User: This site on a Catenovulum histidine kinase mixes greasy and polar side chains across helices and a loop. How can a nanobody cover it without burying polar groups that find no partner?

Target: MVIDKADALERLAGNEQLFVMLVNKFTDQYKNSTQEVANLVSSGQLKDAAVLVHSIKGAAGNLSMIELYNHAKALEAELRAENTAVDSMLTDFSQALQAVIDETSSW

Starting nanobody: QVQLVESGGGLVQAGGTLKLSCAASGSTFSIALYAWYRQAPGKQRELVASILSGEPRSYADSVKGRFTISKDNAENTLYLRMNSLKPEDTAVYYCKAALFISFDLIQYWGQGTQVTVSS

Backbone model:
């Protein structure tokens, strides 16, 4: 499930217009984040990469972006453990972020 | 920090009326979302009504036409007027305030006020 709208609306007390605004703000802010994370990892800046992924994980959780949240959580854990062999997790994270962008492009 | 204090609960006969109040204090300037939730024994907490920037936005189907949410900005107080109360409305009613910093949802809850509706 890319986005669980019903779950998000419970946290937002049924405010659909607020939810759409937050989702659009999210995709605006993070659409290039896969590249930014990849650049940080390739330059050895694993803590900075983890901080960025943590921010995306938190926002995805609040907006009920289920798959993105799960992949961000897994990627963050490896980056905080200073593991550099994260190419497949980066791919999964990137695909999950793109799925959110694609699903919400007509909102 | 935001503090929320509910009042106005109590015991009432079926068909009766109650008005719940939630006084908000502290750093409330950025708070735009207020809501009432309730939790009956053995059930999950459920949304009753919400108000965003002074505009009512949602009511649970079970309370539509009977309950009215409102907020007095001068008194910084959220209200829930409950008419035609039923035994099924028996629950602890909680006030919630929320704000967003970036995408972080910061939530504040009151300690709740008991509403008991006798048949």
């Amino acid at each position: 499930m890319v986005i669980d709208k019903a779950d998000a609306l419970e946290r937002l007390a049924g405010n659909e217009q607020l939810f759409v605004m937050l989702v659009n703000k999210f995709t605006d802010q993070y659409k290039n984040s896969t590249q930014e994370v990849a650049n940080l990892v390739s330059s050895g800046q694993l803590k900075d990469a983890a901080v960025l992924v943590h921010s995306i994980k938190g926002a995805a959780g609040n907006l009920s972006m289920i798959e993105l949240y799960n992949h961000a959580k897994a990627l963050e854990a490896e980056l905080r453990a200073e593991n550099t062999a994260v190419d497949s997790m980066l791919t999964d994270f990137s695909q999950a972020l793109q799925a959110v962008i694609d699903e919400t492009s007509s909102w | 920090q935001v503090q929320l204090v509910e009042s106005g609960g109590g015991l009432v006969q079926a068909g009766g009326t109650l008005k719940l109040s939630c006084a908000a204090s502290g750093s409330t300037f950025s708070i735009a979302l207020y809501a009432w939730y309730r939790q009956a024994p053995g059930k999950q907490r459920e949304l009753v009504a919400s108000i965003l920037s002074g505009e009512p936005r949602s009511y649970a189907d079970s309370v539509k036409g009977r309950f009215t949410i409102s907020k007095d900005n001068a008194e910084n107080t959220l209200y829930l007027r409950m008419n035609s109360l039923k035994p099924e409305d028996t629950a602890v009613y909680y006030c919630k305030a929320a704000l967003f910093i970036s995408f972080d949802l910061i939530q504040y809850w009151g300690q709740g006020t008991q509403v008991t509706v006798s048949s």

Advisor: That depends on matching shape and chemistry locally. All structures and outcomes here are computed, not measured. Numbering is sequential along each chain, not an antibody scheme. Each design is compared with the parent, the best so far. The starting parent has no reliable predicted binding position.

User: Imagine the parent with p.Arg57His. How does affinity compare?

Advisor: Predicted affinity is lower. This CDR2 mutation trades a long, positive side chain for a mostly neutral ring. Neither version docks reliably, so contacts cannot explain the loss.

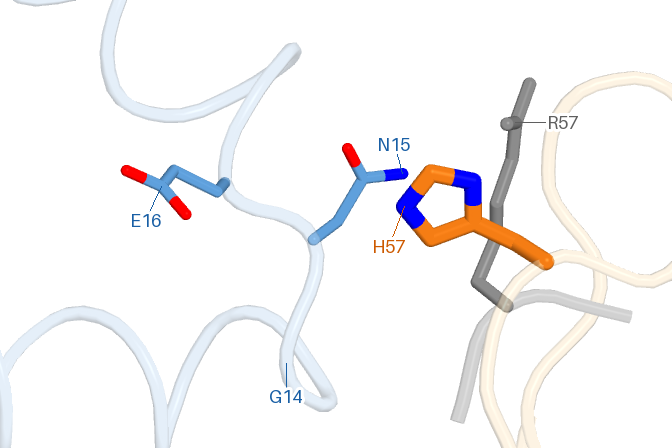
The mutation p.Arg57His near target Gly14, Asn15 and Glu16, with the old side chain gray, the new one orange and target residues blue. These views use one predicted model apiece and draw its polar contacts as dashes; the text follows the consensus of the predictions, so the two can differ.

User: With p.Leu33Met+p.Phe103Gln, would it hold on more firmly?

Advisor: No, less firmly in the prediction. CDR1 gains flexibility at one side chain and CDR3 swaps an aromatic ring for an amide, but placement stays uncertain and neither can be singled out.

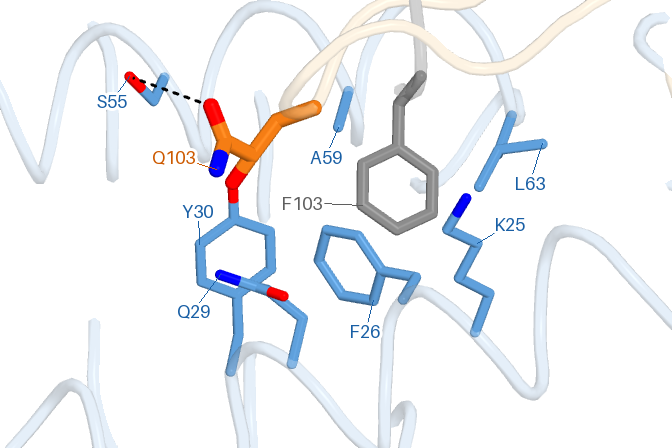
The mutation p.Phe103Gln with target residues including Phe26, Tyr30 and Leu63.

User: What is the expected outcome of p.Ala32Gln?

Advisor: Probably unchanged binding. The longer CDR1 side chain finds no consistent target partner, which may be why it matters little. The parent stays.

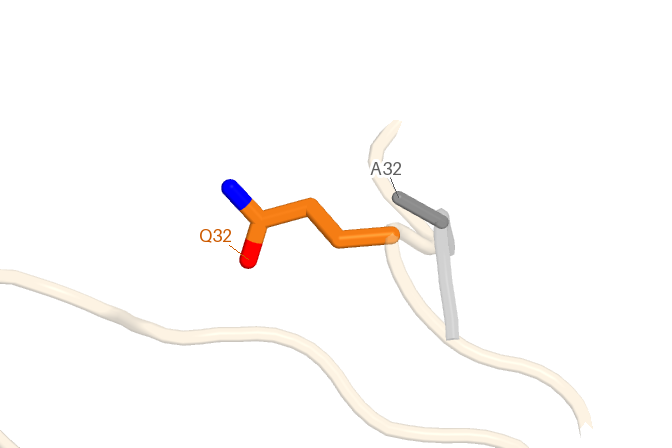
The mutation p.Ala32Gln, with no target residue close enough to draw.

User: Tell me whether p.Phe103Leu+p.Asp104Asn affects binding.

Advisor: It seems to: predicted binding weakens. CDR3 loses a ring and a negative charge, but without dependable docking the cause is unclear.

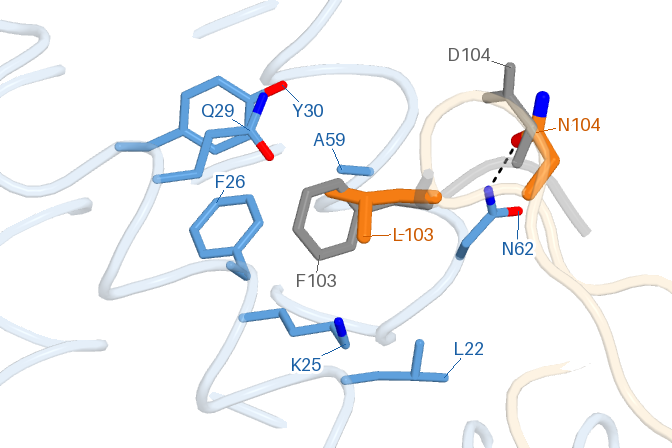
The mutations p.Phe103Leu+p.Asp104Asn with target residues including Phe26, Tyr30 and Asn62.

User: How does a version with only p.Phe103Gly compare?

Advisor: Its modelled affinity is lower. Glycine removes the side chain and loosens the backbone. Either could hurt, though the complex is too uncertain to say.

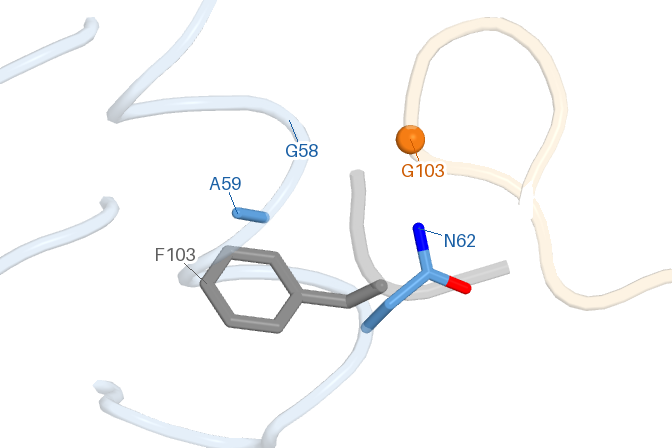
The mutation p.Phe103Gly near target Gly58, Ala59 and Asn62, with the old binder laid onto the new pose.

User: Would p.Arg57Leu+p.Phe103Met give a firmer hold?

Advisor: No, a weaker one is predicted. CDR2 loses a charge and CDR3 a ring, with no trustworthy contacts to explain the result. The starting sequence remains the parent.

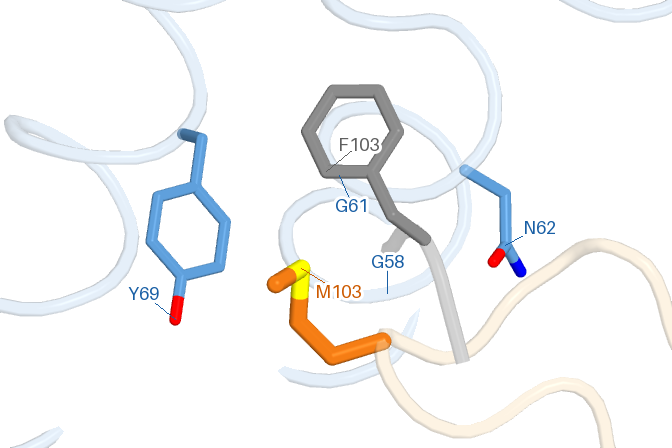
The mutation p.Phe103Met near target Gly58, Gly61, Asn62 and Tyr69, with the old binder laid onto the new pose.

User: What should I expect from p.Ser58Val?

Advisor: Probably improved binding, by the prediction, so this becomes the parent. The previously unplaced binder now settles, with CDR2's Val58 against target Gly14. Glycine leaves the backbone accessible, and a compact hydrophobic side chain plausibly covers it better than serine.

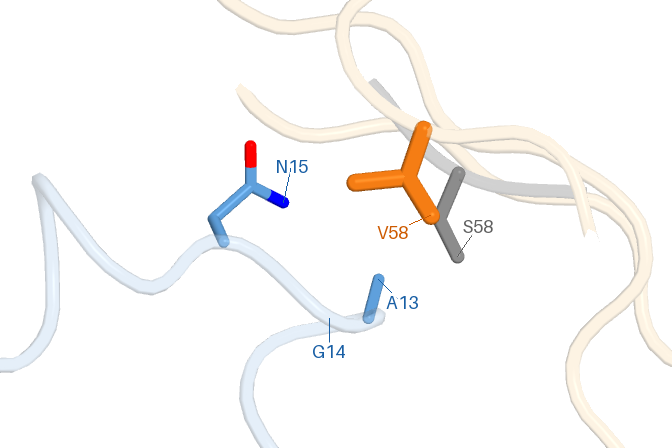
The mutation p.Ser58Val beside target Ala13, Gly14 and Asn15.

User: Does p.Ser50Asp affect binding?

Advisor: It appears to: predicted binding weakens sharply. In CDR2, Ser50 rests against target Ala13 and hydrogen-bonds to its backbone and to Asn15. With aspartate, reliable docking disappears. A likely reason is that the carboxylate is costly to bury and cannot donate a hydrogen bond as serine's hydroxyl can.

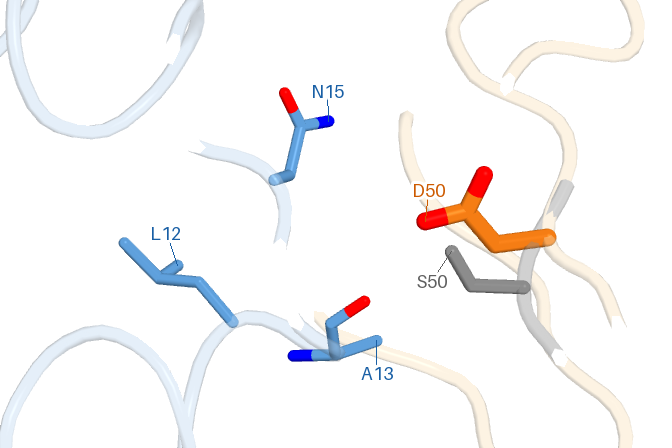
The mutation p.Ser50Asp beside target Leu12, Ala13 and Asn15.

User: Picture this parent with p.Phe103Leu alone. How does affinity compare?

Advisor: Predicted affinity is comparable, and the parent stays. Binder Phe103 nestles among target Lys25, Phe26, Tyr30, Ala59 and Leu63, while its backbone hydrogen-bonds to Asn62. Leucine keeps all of that except Leu63, suggesting that hydrophobic bulk matters more here than aromaticity.

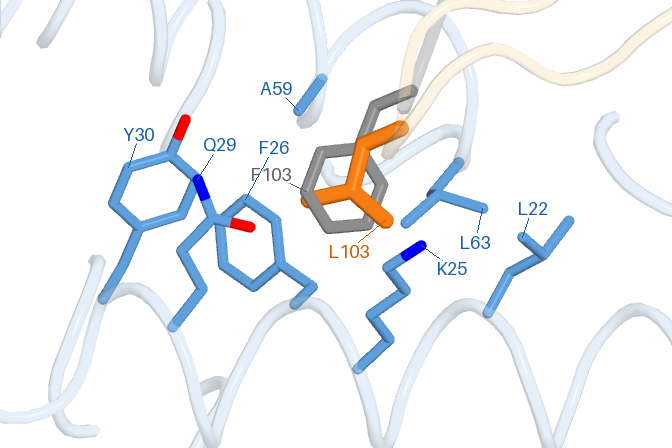
The mutation p.Phe103Leu among target residues including Phe26, Tyr30 and Leu63.

User: Would p.Ala35Asp+p.Leu52Val tighten the grip?

Advisor: No, the modelled grip is far weaker. Ala35 in CDR1 only grazes target Ala13, and Leu52 in CDR2 brushes Asn15. The variant has no dependable placement. Burying a charge near the target loop could be responsible, but so could shortening the leucine.

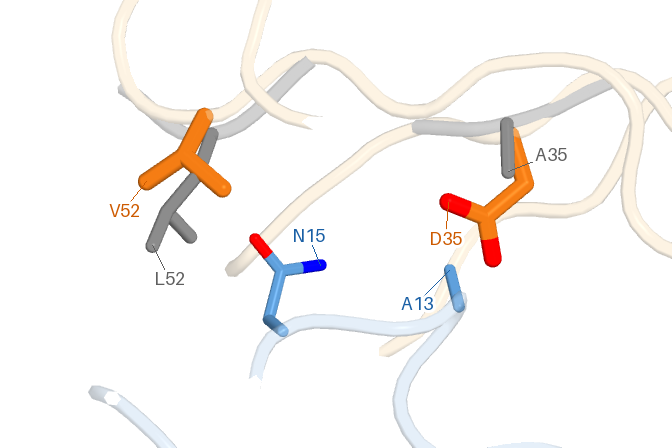
The mutations p.Ala35Asp+p.Leu52Val near target Ala13 and Asn15, with the variant laid onto the earlier design's pose.

User: What is expected of p.Phe103Asn+p.Leu105Phe?

Advisor: Greatly diminished binding is predicted. The parent has Phe103 in its largely hydrophobic pocket and Leu105, also in CDR3, against target Arg11. The variant no longer docks convincingly. A small polar amide probably suits that pocket poorly, though the effect of Phe105 cannot be separated.

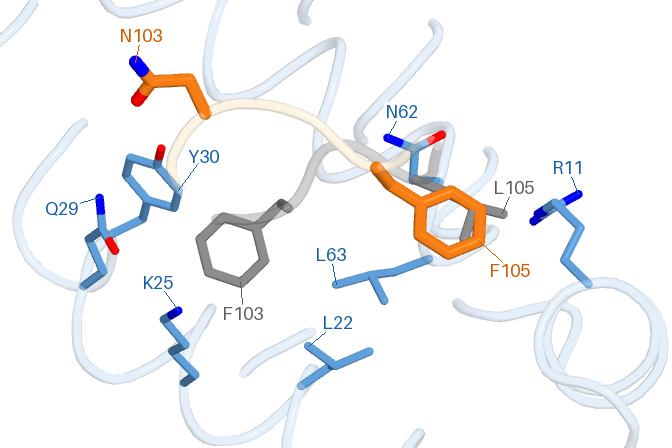
The mutations p.Phe103Asn+p.Leu105Phe near target residues including Arg11, Tyr30 and Asn62, with the variant laid onto the earlier design's pose.

User: Tell me whether p.Ala35His matters.

Advisor: It seems to: computed binding falls steeply. Alanine's light touch on target Ala13 gives way to an uncertain complex. Both replacements at 35 are larger and more polar, so light contact may conceal a tight space, although only histidine appears alone.

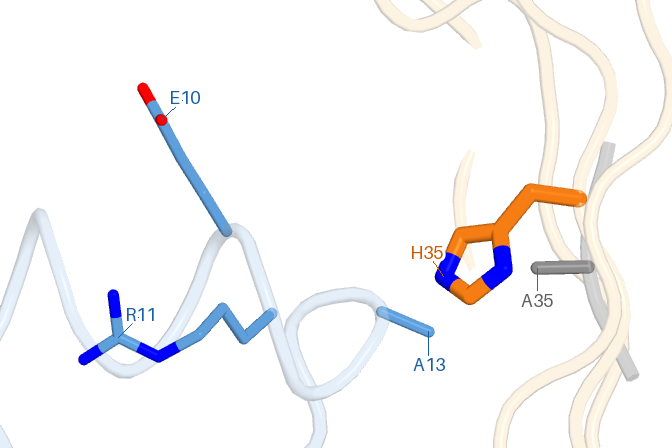
The mutation p.Ala35His near target Glu10, Arg11 and Ala13.

User: Suppose the parent carries p.Ala98Leu+p.Phe100Ile. What happens to affinity?

Advisor: Predicted affinity is much higher, making this the new parent. In CDR3, Ala98 has no lasting target contact, whereas Leu98 reaches target Leu12. Phe100 lies against target Leu12 and Leu22, while Ile100 meets Leu18 and Leu22. The branched side chains may interlock better with this leucine patch, but neither earns the credit alone.

Other contacts shift too. Binder Leu33 moves from target Leu12 to Asn15, binder Leu52 gains Leu18, and binder Pro56 gains Gln17. Binder Lys96 loses its hydrogen bond to the target's Arg11 backbone.

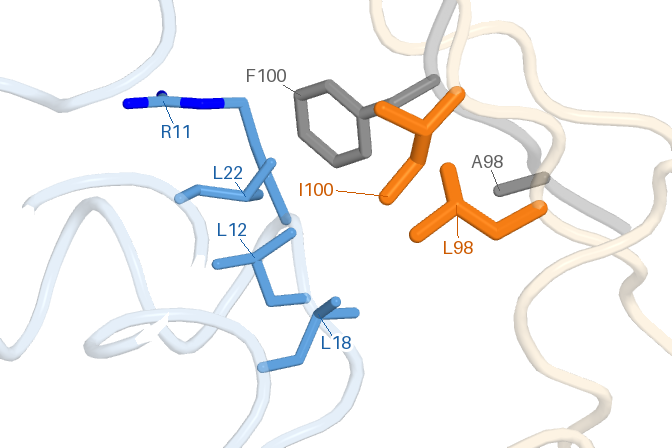
The mutations p.Ala98Leu+p.Phe100Ile with target Arg11, Leu12, Leu18 and Leu22.

User: With p.Leu105Tyr, would it hold more firmly?

Advisor: Yes, according to the prediction, and the mutation carries forward. Leu105 contacts target Arg11, Leu12 and Asn62. Tyrosine keeps these, reaches Leu22 and hydrogen-bonds to the Asn62 backbone. It seems suited to a spot offering both greasy surface for its ring and a partner for its hydroxyl.

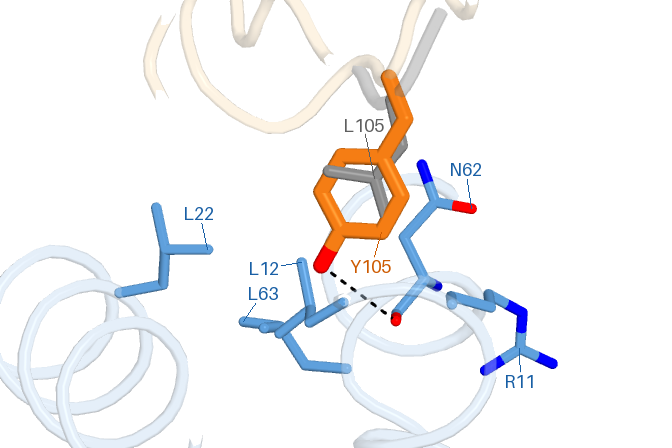
The mutation p.Leu105Tyr among target Arg11, Leu12, Leu22, Asn62 and Leu63.

User: What is the likely outcome of p.Asp104Ala+p.Tyr105Met?

Advisor: Probably diminished binding, as modelled. Binder residue 104 skims target Asn62 either way. Met105 retains target Arg11, Leu12 and Asn62 but gives up Leu22 and the hydrogen bond. That could explain the decline, though removing aspartate's charge may contribute.

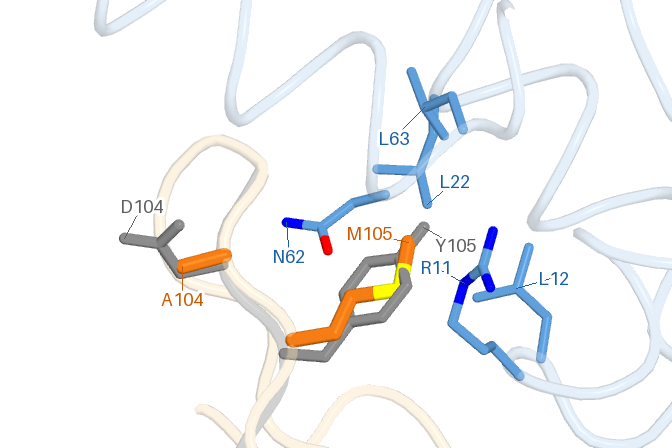
The mutations p.Asp104Ala+p.Tyr105Met with target Arg11, Leu12, Leu22, Asn62 and Leu63.

User: Does p.Phe103Tyr change binding?

Advisor: Apparently: predicted binding weakens. Tyrosine keeps phenylalanine's contacts and adds hydrogen bonds to target Gln29 and the Phe26 backbone, so the contacts alone don't explain it. Perhaps those bonds fail to repay the cost of taking the hydroxyl out of water.

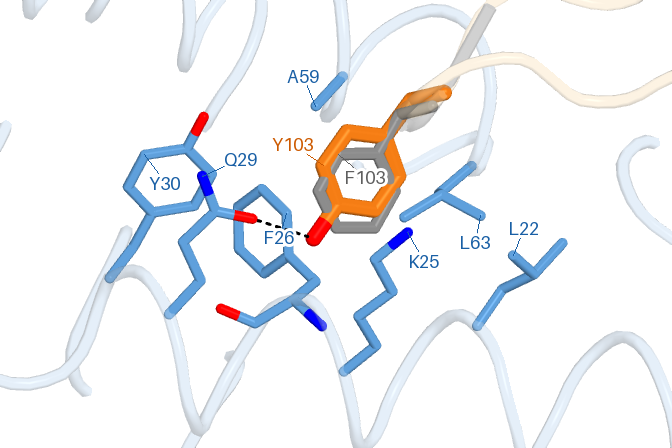
The mutation p.Phe103Tyr among target residues including Phe26, Gln29 and Tyr30.

User: Which design is best overall?

Advisor: The one carrying p.Ser58Val+p.Ala98Leu+p.Phe100Ile+p.Leu105Tyr. It is predicted to bind far better than the start, with a confidently modelled interface.

Final nanobody: QVQLVESGGGLVQAGGTLKLSCAASGSTFSIALYAWYRQAPGKQRELVASILSGEPRVYADSVKGRFTISKDNAENTLYLRMNSLKPEDTAVYYCKALLIISFDYIQYWGQGTQVTVSS

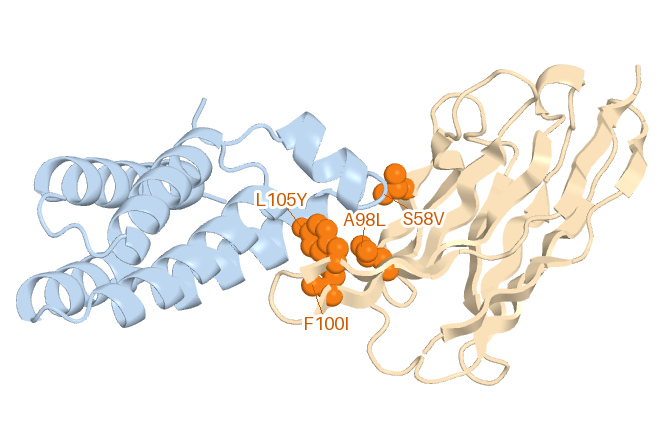
The final complex, with the target pale blue, the binder pale orange and side chains that differ from the start as orange spheres.

User: So what does this target want from a binder?

Advisor: The predictions favor a largely hydrophobic CDR3: branched Leu98 and Ile100 over target Leu12, Leu18 and Leu22, and phenylalanine at 103 in the pocket by target Phe26 and Tyr30, where leucine does comparably in an earlier parent. Tyr105 adds both packing and a hydrogen bond to target Asn62. The backbones of binder Ser102 and Phe103 bond to target Lys25 and Asn62, respectively.

Around the target's Ala13 to Asn15 loop, they favor compact Val58, the small hydroxyl of Ser50 and little Ala35, with binder Leu33, Leu52 and framework Leu47 adding cover. They disfavor aspartate at 50, larger polar residues at 35, and glycine or polar side chains at 103, even one that adds hydrogen bonds.